The target is a hydrolase of the HAD family from Coriobacteriales bacteria. The site in question combines a stretch of loops with a neighbouring helical patch, and the binder is an 84-residue helical miniprotein.

Target sequence: MRELFDFLLDPQTAVVFDIDGVLAVYEFGTHCHSACPDADWETYVRAHDPYASTRPVPEIQHFVCAKGPTRVYACSVAADFEAPGKRDFVLANYDISPDHIRLVESKPQKMGFLQSVADDLALPRNRVALVEDTVKTLDAACEKGFATVHVTSFFGFGNQRPDA

Starting binder: MILEKLYKVFESFAENVIRKQLDEEKYNKVKNYAKMLFENLFSPGAYSKIAIDILLYTIQEEMEEKLPEEAVEEFVEEMLKVMQ

The predicted pose of the binder on its target:
């Protein structure tokens, strides 16, 4: 755990957070968090703000403050009607720069964004870390050479024992 | 004590609900995510439910069938009792 956060806090590491299930967490079983498209989903989002019912993760808030904004990003797949609520939630709850929030149309475009971060910062892929809740997405990023972290690891941030 | 209770609640849920639906590799991944979560959940307050929700979504992603609603409700209720 210490080795992980030493790596993530290293100035030469960029961290890219997913939004749904990572920065913004729904109660399990709600219709509005489903990854599966639903004919009612767009109507629901337009009638309600589903991001009014999500909660940020305090350990991630603390990490973002500790790392600082220059190499922290958020990236998520979002339809046009989801994008404003998703962006607003991140800006309201995390110290992440507005120009570091990228909403894309597909998972392949998410991988493209990870590569663009690596290119822009002149970093190798293994210095761009994706934080995700979806195991298949983490496996795909790992296969492409990116560093990967499951969101559950962040519940250890700030809870380190003093003399290990 | 709290950690042991969390493991007992999770193990009952895992053996009765999850084990039948996952191969050994995936089952071990889920158990490791639960272990990581439980060992770090000494931060009290409203965010304990956040961690349970993340764990349940992680488990559901590995399963083809939906988690039974009654089993999830019981699991959440028992986990929150332990976390109080």
């Amino acid at each position: 755990m210490r080795e992980l956060f030493d790596f993530l806090l290293d100035p030469q590491t960029a961290v890219v957070f997913d939004i749904d299930g990572v920065l913004a967490v729904y109660e399990f079983g709600t219709h509005c968090h489903s990854a599966c498209p639903d004919a009612d989903w767009e109507t629901y989002v337009r009638a309600h703000d589903p991001y009014a019912s999500t909660r940020p993760v305090p350990e991630i808030q603390h990490f973002v403050c500790a790392k600082g904004p220059t190499r922290v990003y958020a990236c998520s797949v979002a339809a046009d009607f989801e994008a404003p609520g998703k962006r607003d939630f991140v800006l309201a709850n995390y110290d992440i720069s507005p120009d570091h929030i990228r909403l894309v149309e597909s998972k392949p475009q998410k991988m493209g964004f990870l590569q663009s971060v690596a290119d822009d910062l002149a970093l190798p892929r293994n210095r761009v870390a994706l934080v995700e809740d979806t195991v298949k997405t983490l496996d795909a990023a790992c296969e492409k050479g990116f560093a990967t972290v499951h969101v559950t690891s962040f519940f250890g941030f700030g809870n380190q024992r003093p003399d290990a | 004590m709290i950690l042991e209770k969390l493991y007992k609640v999770f193990e009952s849920f895992a053996e009765n609900v999850i084990r039948k639906q996952l191969d050994e590799e995936k089952y071990n991944k889920v158990k490791n995510y639960a272990k990581m979560l439980f060992e770090n959940l000494f931060s009290p307050g409203a965010y304990s439910k956040i961690a349970i929700d993340i764990l349940l979504y992680t488990i559901q992603e590995e399963m083809e069938e939906k988690l039974p609603e009654e089993a999830v409700e019981e699991f959440v209720e028992e986990m929150l009792k332990v976390m109080q």

At the outset, the binder's third helix lies across target residues Val25 to Phe28, while its second helix meets the target's His150 and Phe155. All structures and binding changes here are computed, not measured. Each round makes replacements in the binder and is compared with the parent sequence, the best design up to that point.

Round 1. What does Ile50→Glu + Gln60→Arg do? Both sit in helix 3, Ile50 against target Val25 and Arg55, and Gln60 against target Phe28.

Prediction: Computed binding goes up, and this becomes the parent sequence. In a shifted pose, Glu50 forms a salt bridge with target Arg55, and Arg60 hydrogen-bonds to the target backbone at Phe28 and Gly29. Arginine's reach may suit that loop, but neither replacement can be credited alone.

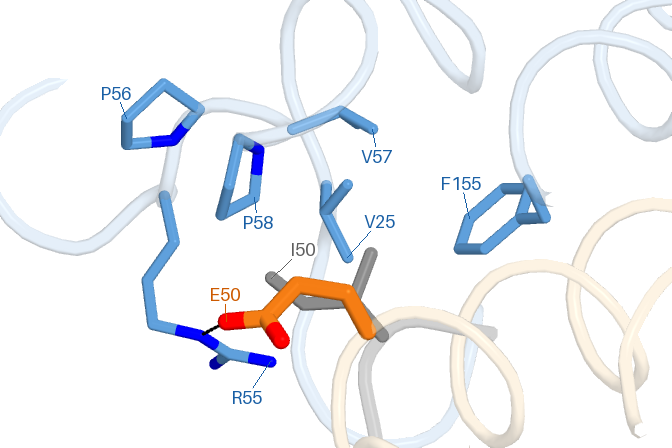
Ile50→Glu, with the old side chain in gray, the new in orange, and target residues including Val25, Arg55 and Pro58 in blue. These views use one predicted model apiece and draw its polar contacts as dashes; some don't hold up in repeat predictions, and the text doesn't count them.

Round 2. How does Lys49→Gln + Ala51→Lys + Glu62→Asp fare? Along helix 3, Lys49 lies near target Arg55, Ala51 touches target Phe155, and Glu62 grazes target Val135.

Prediction: The modelled interaction gets much weaker. No reliable pose emerges, though a long, charged lysine plausibly fits poorly against Phe155.

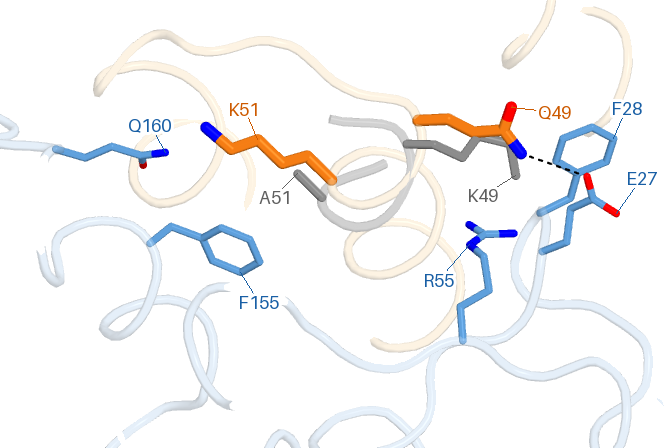
Lys49→Gln + Ala51→Lys, with target Glu27, Arg55 and Phe155.

Round 3. What about Ile2→Leu + Pro44→Ala? These positions, in helices 1 and 2, have no lasting contact with the target.

Prediction: The pair is predicted to be neutral and is not kept. Ala44 reaches target Phe155 as the binder shifts, but contacts lost elsewhere may offset that.

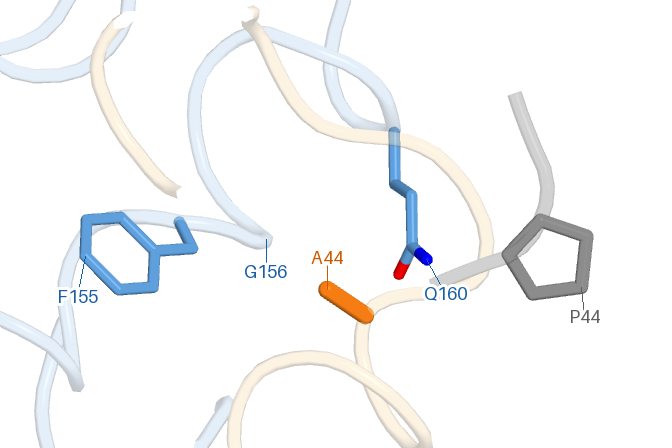
Pro44→Ala near target Phe155 and Gln160, with the old binder overlaid on the new pose.

Round 4. What follows from Leu56→Tyr + Tyr57→Phe + Glu62→Leu in helix 3? Leu56 rests on target Phe28, Tyr57 nestles among target Asp20, Gly21, Tyr26, Gly29 and Asp133, and Glu62 is marginal to the interface.

Prediction: Computed binding drops sharply, and the binder cannot be placed with confidence. Tyr57's hydroxyl may matter in those partly polar surroundings, although the other replacements could be responsible.

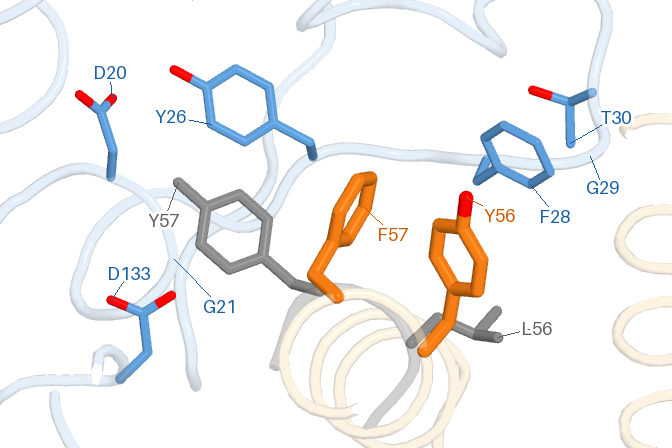
Leu56→Tyr + Tyr57→Phe, with target Asp20, Tyr26, Phe28 and Asp133.

Round 5. And Leu41→Phe + Tyr57→Trp? Leu41, in helix 2, touches target Thr152 and Phe155, while Tyr57 occupies the same niche among the target's loops.

Prediction: This is expected to hurt badly. There is no dependable structure to inspect, but either larger side chain could crowd the interface.

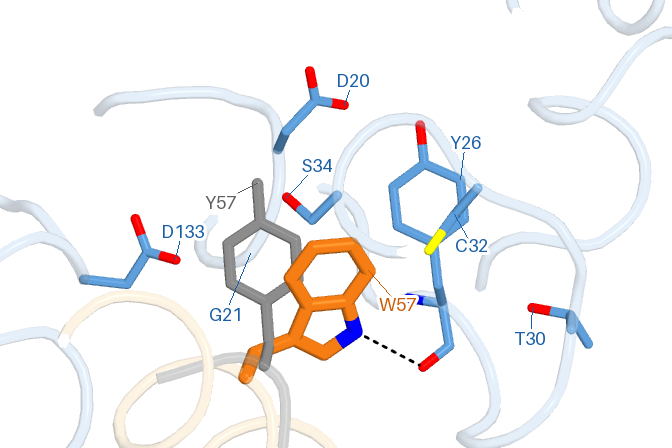
Tyr57→Trp, with target Asp20, Tyr26 and Asp133.

Round 6. What comes of Val30→Ile + Pro44→Ala + Thr58→Ala? Val30 and Pro44 in helix 2 make no steady contact, and Thr58 in helix 3 only brushes target Asp133 and His150.

Prediction: The trio is predicted to boost binding and is carried forward. Ala44 meets target Phe155, and its backbone hydrogen-bonds to target Gln160. Ile30 and Ala58 add no contacts, but the pose shifts, bringing binder Tyr33 and Leu37 onto target His150. Since Ala44 brought no gain in round 3, the other replacements probably contribute.

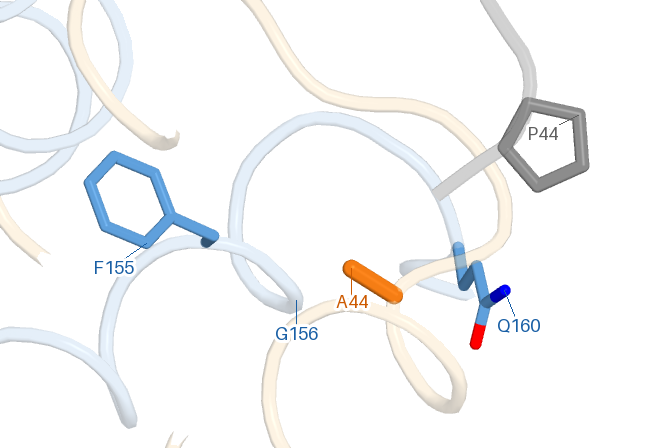
Pro44→Ala beside target Phe155, Gly156 and Gln160, with the old binder superimposed on the new pose.

Round 7. How does Tyr33→Met + Leu56→Met compare? Tyr33, in helix 2, touches target Val135 and hydrogen-bonds to the target's His150 and Asp133 backbone. Leu56 lies on target Phe28.

Prediction: The modelled interaction gets weaker. Met56 still touches Phe28, whereas Met33 retains only Val135, so the lost tyrosine hydrogen bonds are the likelier cause.

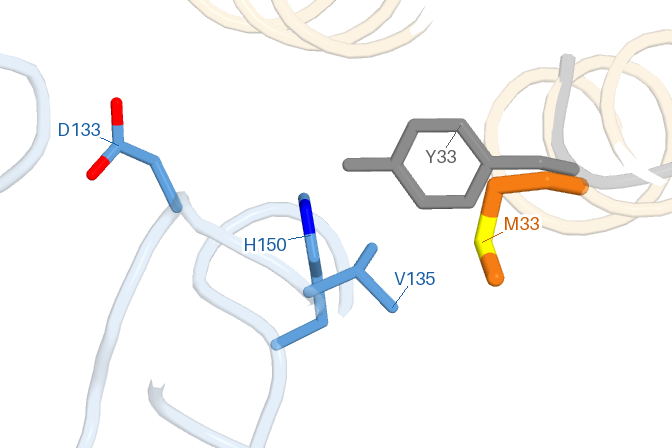
Tyr33→Met, with target Asp133, Val135 and His150.

Round 8. What does Ser48→Gly + Glu50→Thr do? Ser48, in the loop before helix 3, skims target Glu59, and Glu50 pairs with target Arg55.

Prediction: Computed binding stays about level, and the parent sequence stands. Thr50 settles on target Val25, and binder Lys49 pairs with target Glu27 in a shifted pose. Glu50's salt bridge appears dispensable.

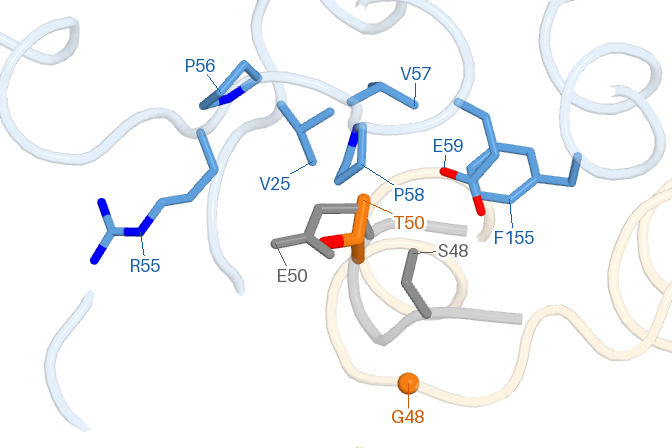
Ser48→Gly + Glu50→Thr, with target Val25, Arg55 and Glu59.

Round 9. What about Asp53→Ile + Arg60→Asn? Asp53, in helix 3, forms a salt bridge with target Arg55 and hydrogen-bonds to the backbone of target Phe28. Arg60 lies against Phe28 and now bonds to target Ser34.

Prediction: The pair is predicted to be deleterious. Ile53 touches target Val25 and Phe28 but cannot make the polar links, and Asn60 bonds to Ser34's backbone but leaves Phe28. Either loss could matter.

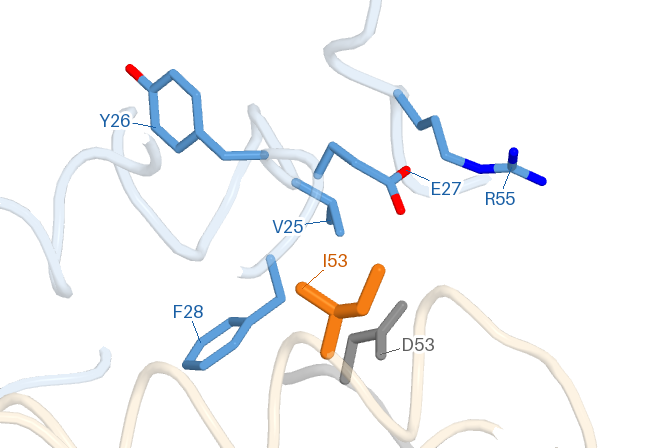
Asp53→Ile, with target Val25, Phe28 and Arg55.

Round 10. How does Leu37→Arg + Ala44→Ile fare in helix 2? Leu37 touches target His150 and Thr152, and Ala44 engages target Phe155 and Gln160.

Prediction: Computed binding goes down, even though Arg37 hydrogen-bonds to both His150 and Thr152. Ile44 touches target Phe155 and Gly156 but loses the Gln160 bond, and binder Tyr33 loses its bond to target Asp133. The new bonds may not repay the cost of partly burying a charge.

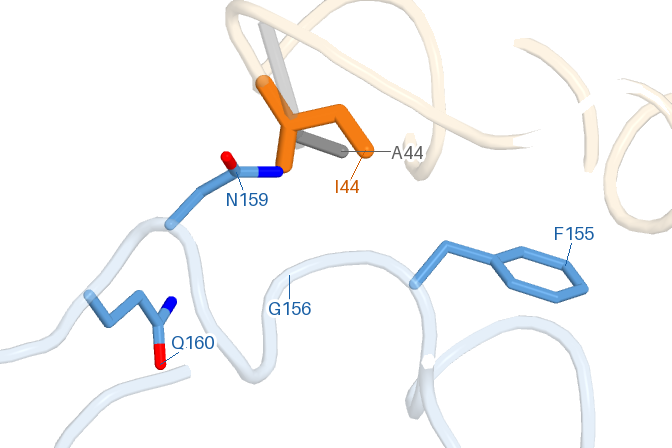
Ala44→Ile, with target Phe155, Gly156 and Gln160.

Round 11. What happens with Leu41→Ile + Ile54→Phe? Leu41 contacts target Thr152 and Phe155. Ile54, in helix 3, sits in a hydrophobic patch of target Val25, Val57, Val151 and Phe155.

Prediction: This is predicted to diminish binding greatly. Ile41 loses Thr152, while Phe54 keeps the patch and also reaches target Gly21 and Val22. The contacts alone don't explain so large a drop; the ring may be too bulky.

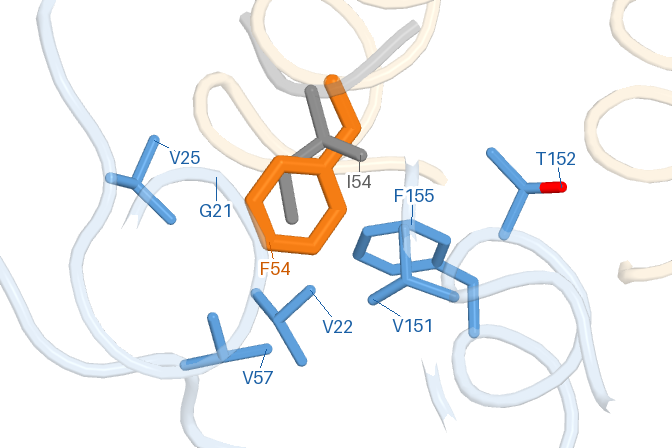
Ile54→Phe, with target Gly21, Val22, Val25, Val151 and Phe155.

Round 12. And Ala44→Glu + Lys49→Glu? Ala44 sits against target Phe155, and Lys49 is close to the like charge of target Arg55.

Prediction: The replacements are expected to hurt. Glu44 touches target Phe155 and Gly156 without the backbone bond to target Gln160, and Glu49 finds no steady partner. A charge beside the aromatic ring may be unwelcome.

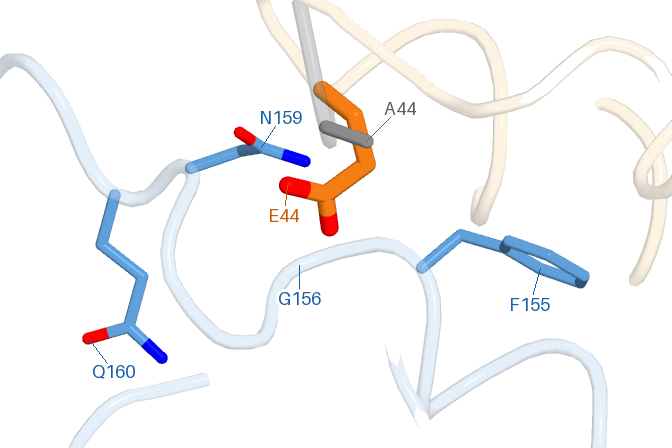
Ala44→Glu, with target Phe155, Gly156 and Gln160.

Round 13. What results from Asn40→Leu + Tyr57→Val? Asn40, in helix 2, hydrogen-bonds to target Thr152. Tyr57 now touches target Tyr26, Phe28 and Cys32 and bonds to the backbone of target Glu27.

Prediction: The modelled interaction gets far weaker. Both new side chains hardly reach the target, and binder Tyr33 loses contacts too. Valine is probably too short for tyrosine's niche, and leucine cannot supply asparagine's hydrogen bond.

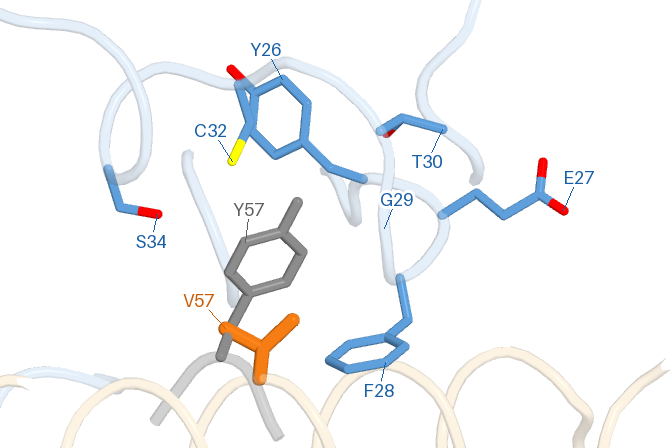
Tyr57→Val, with target Tyr26, Glu27, Phe28 and Cys32.

Round 14. How does Ala51→Ile + Ile54→Gln compare? Both original residues touch target Phe155, and Ile54 also meets the nearby target valines.

Prediction: The pair is predicted to be strongly deleterious. Ile51 contacts target Glu59 and Phe155. Gln54 bonds to the target backbone at Gly21 and Val22 but leaves Val57 and Phe155, and binder Tyr33 again loses contacts. A polar group in the hydrophobic patch, or added bulk at 51, may unseat the binder.

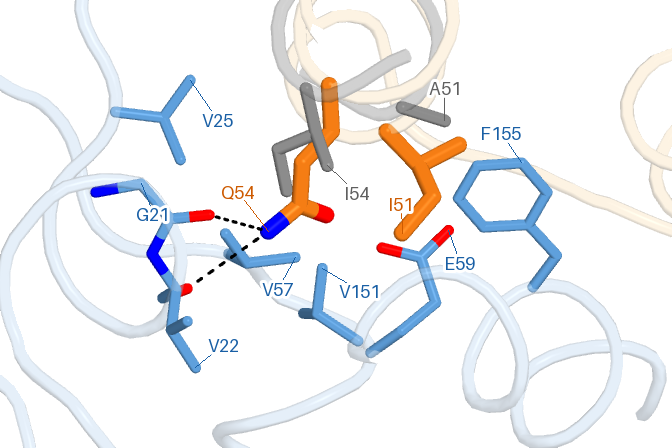
Ala51→Ile + Ile54→Gln, with target Gly21, Val22, Glu59 and Phe155.

Round 15. What does Leu37→Met + Ala44→Gly do? Leu37 rests on target His150 and Thr152, and Ala44 on target Phe155.

Prediction: Computed binding falls. Met37 keeps the same partners, while Gly44 scarcely meets the target. Alanine's methyl group may be missed both for packing and for steadying the helix.

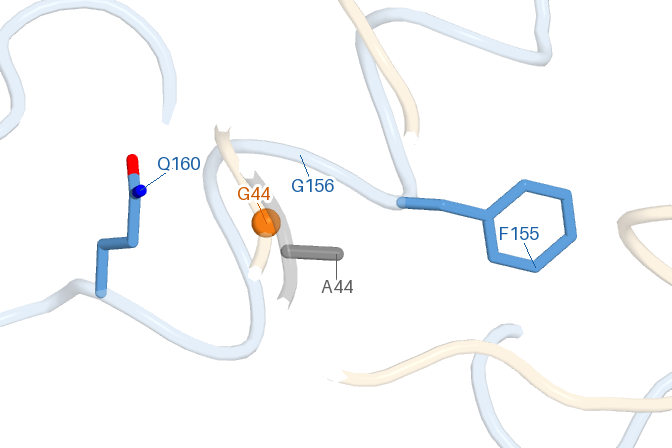
Ala44→Gly, with target Phe155, Gly156 and Gln160.

Round 16. What about Glu39→Asp + Glu50→Ile? Glu39, in helix 2, has no steady target contact, and Glu50 holds its salt bridge to target Arg55.

Prediction: The pair is predicted to be beneficial and is kept. Asp39 stays out of contact, the restored Ile50 lies against target Val25 and Arg55, and binder Lys49 pairs with target Glu27. Nonpolar packing may serve position 50 better than a salt bridge, which would suggest that Arg60 drove the gain in round 1.

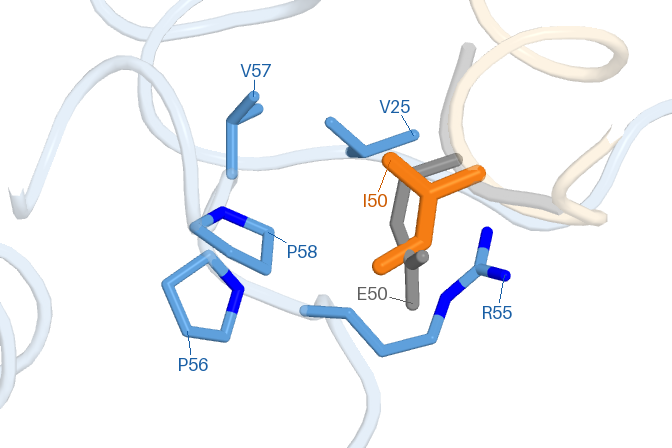
Glu50→Ile, with target Val25, Arg55 and Pro58.

Round 16 gives the best design overall, with a confidently modelled interface and far better predicted binding than the start. Its net changes are Val30→Ile + Glu39→Asp + Pro44→Ala + Thr58→Ala + Gln60→Arg.

Final binder: MILEKLYKVFESFAENVIRKQLDEEKYNKIKNYAKMLFDNLFSAGAYSKIAIDILLYAIREEMEEKLPEEAVEEFVEEMLKVMQ

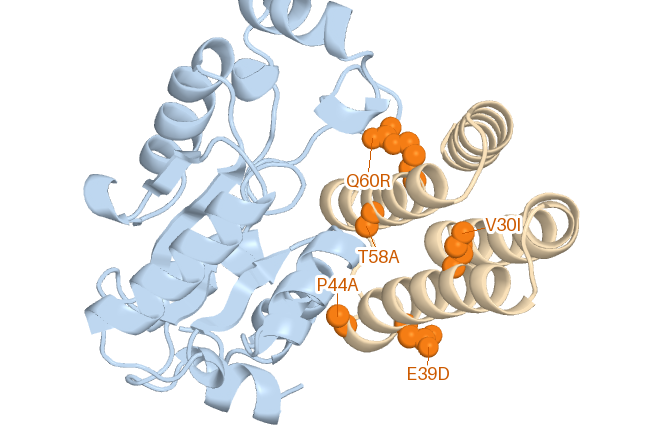
The final complex, with the target in pale blue, the binder in pale orange, and side chains that differ from the start as orange spheres.

What does this target want from a binder? Replacements always came in groups, so preferences at single positions are inferences. On helix 3, the predictions favor isoleucines at 50 and 54 against target Val25, a small Ala51 against target Phe155, and tyrosine at 57 among the target's loops. They also favor Asp53 for its polar links to the target's Arg55 and Phe28 backbone, and a long Arg60 alongside Phe28, which hydrophobic residues of binder helix 4 also cover.

On helix 2, they favor Tyr33 and Asn40 as hydrogen-bond partners for target His150 and Thr152, leucines at 37 and 41, and alanine at 44 beside target Phe155. They argue against replacing Tyr57, putting bulk or polarity at 51 or 54, or trading Ala44 for glycine or something as large as isoleucine or glutamate. Extra contacts alone are a poor guide: the predictions favor side chains whose size and polarity match their patch of the target.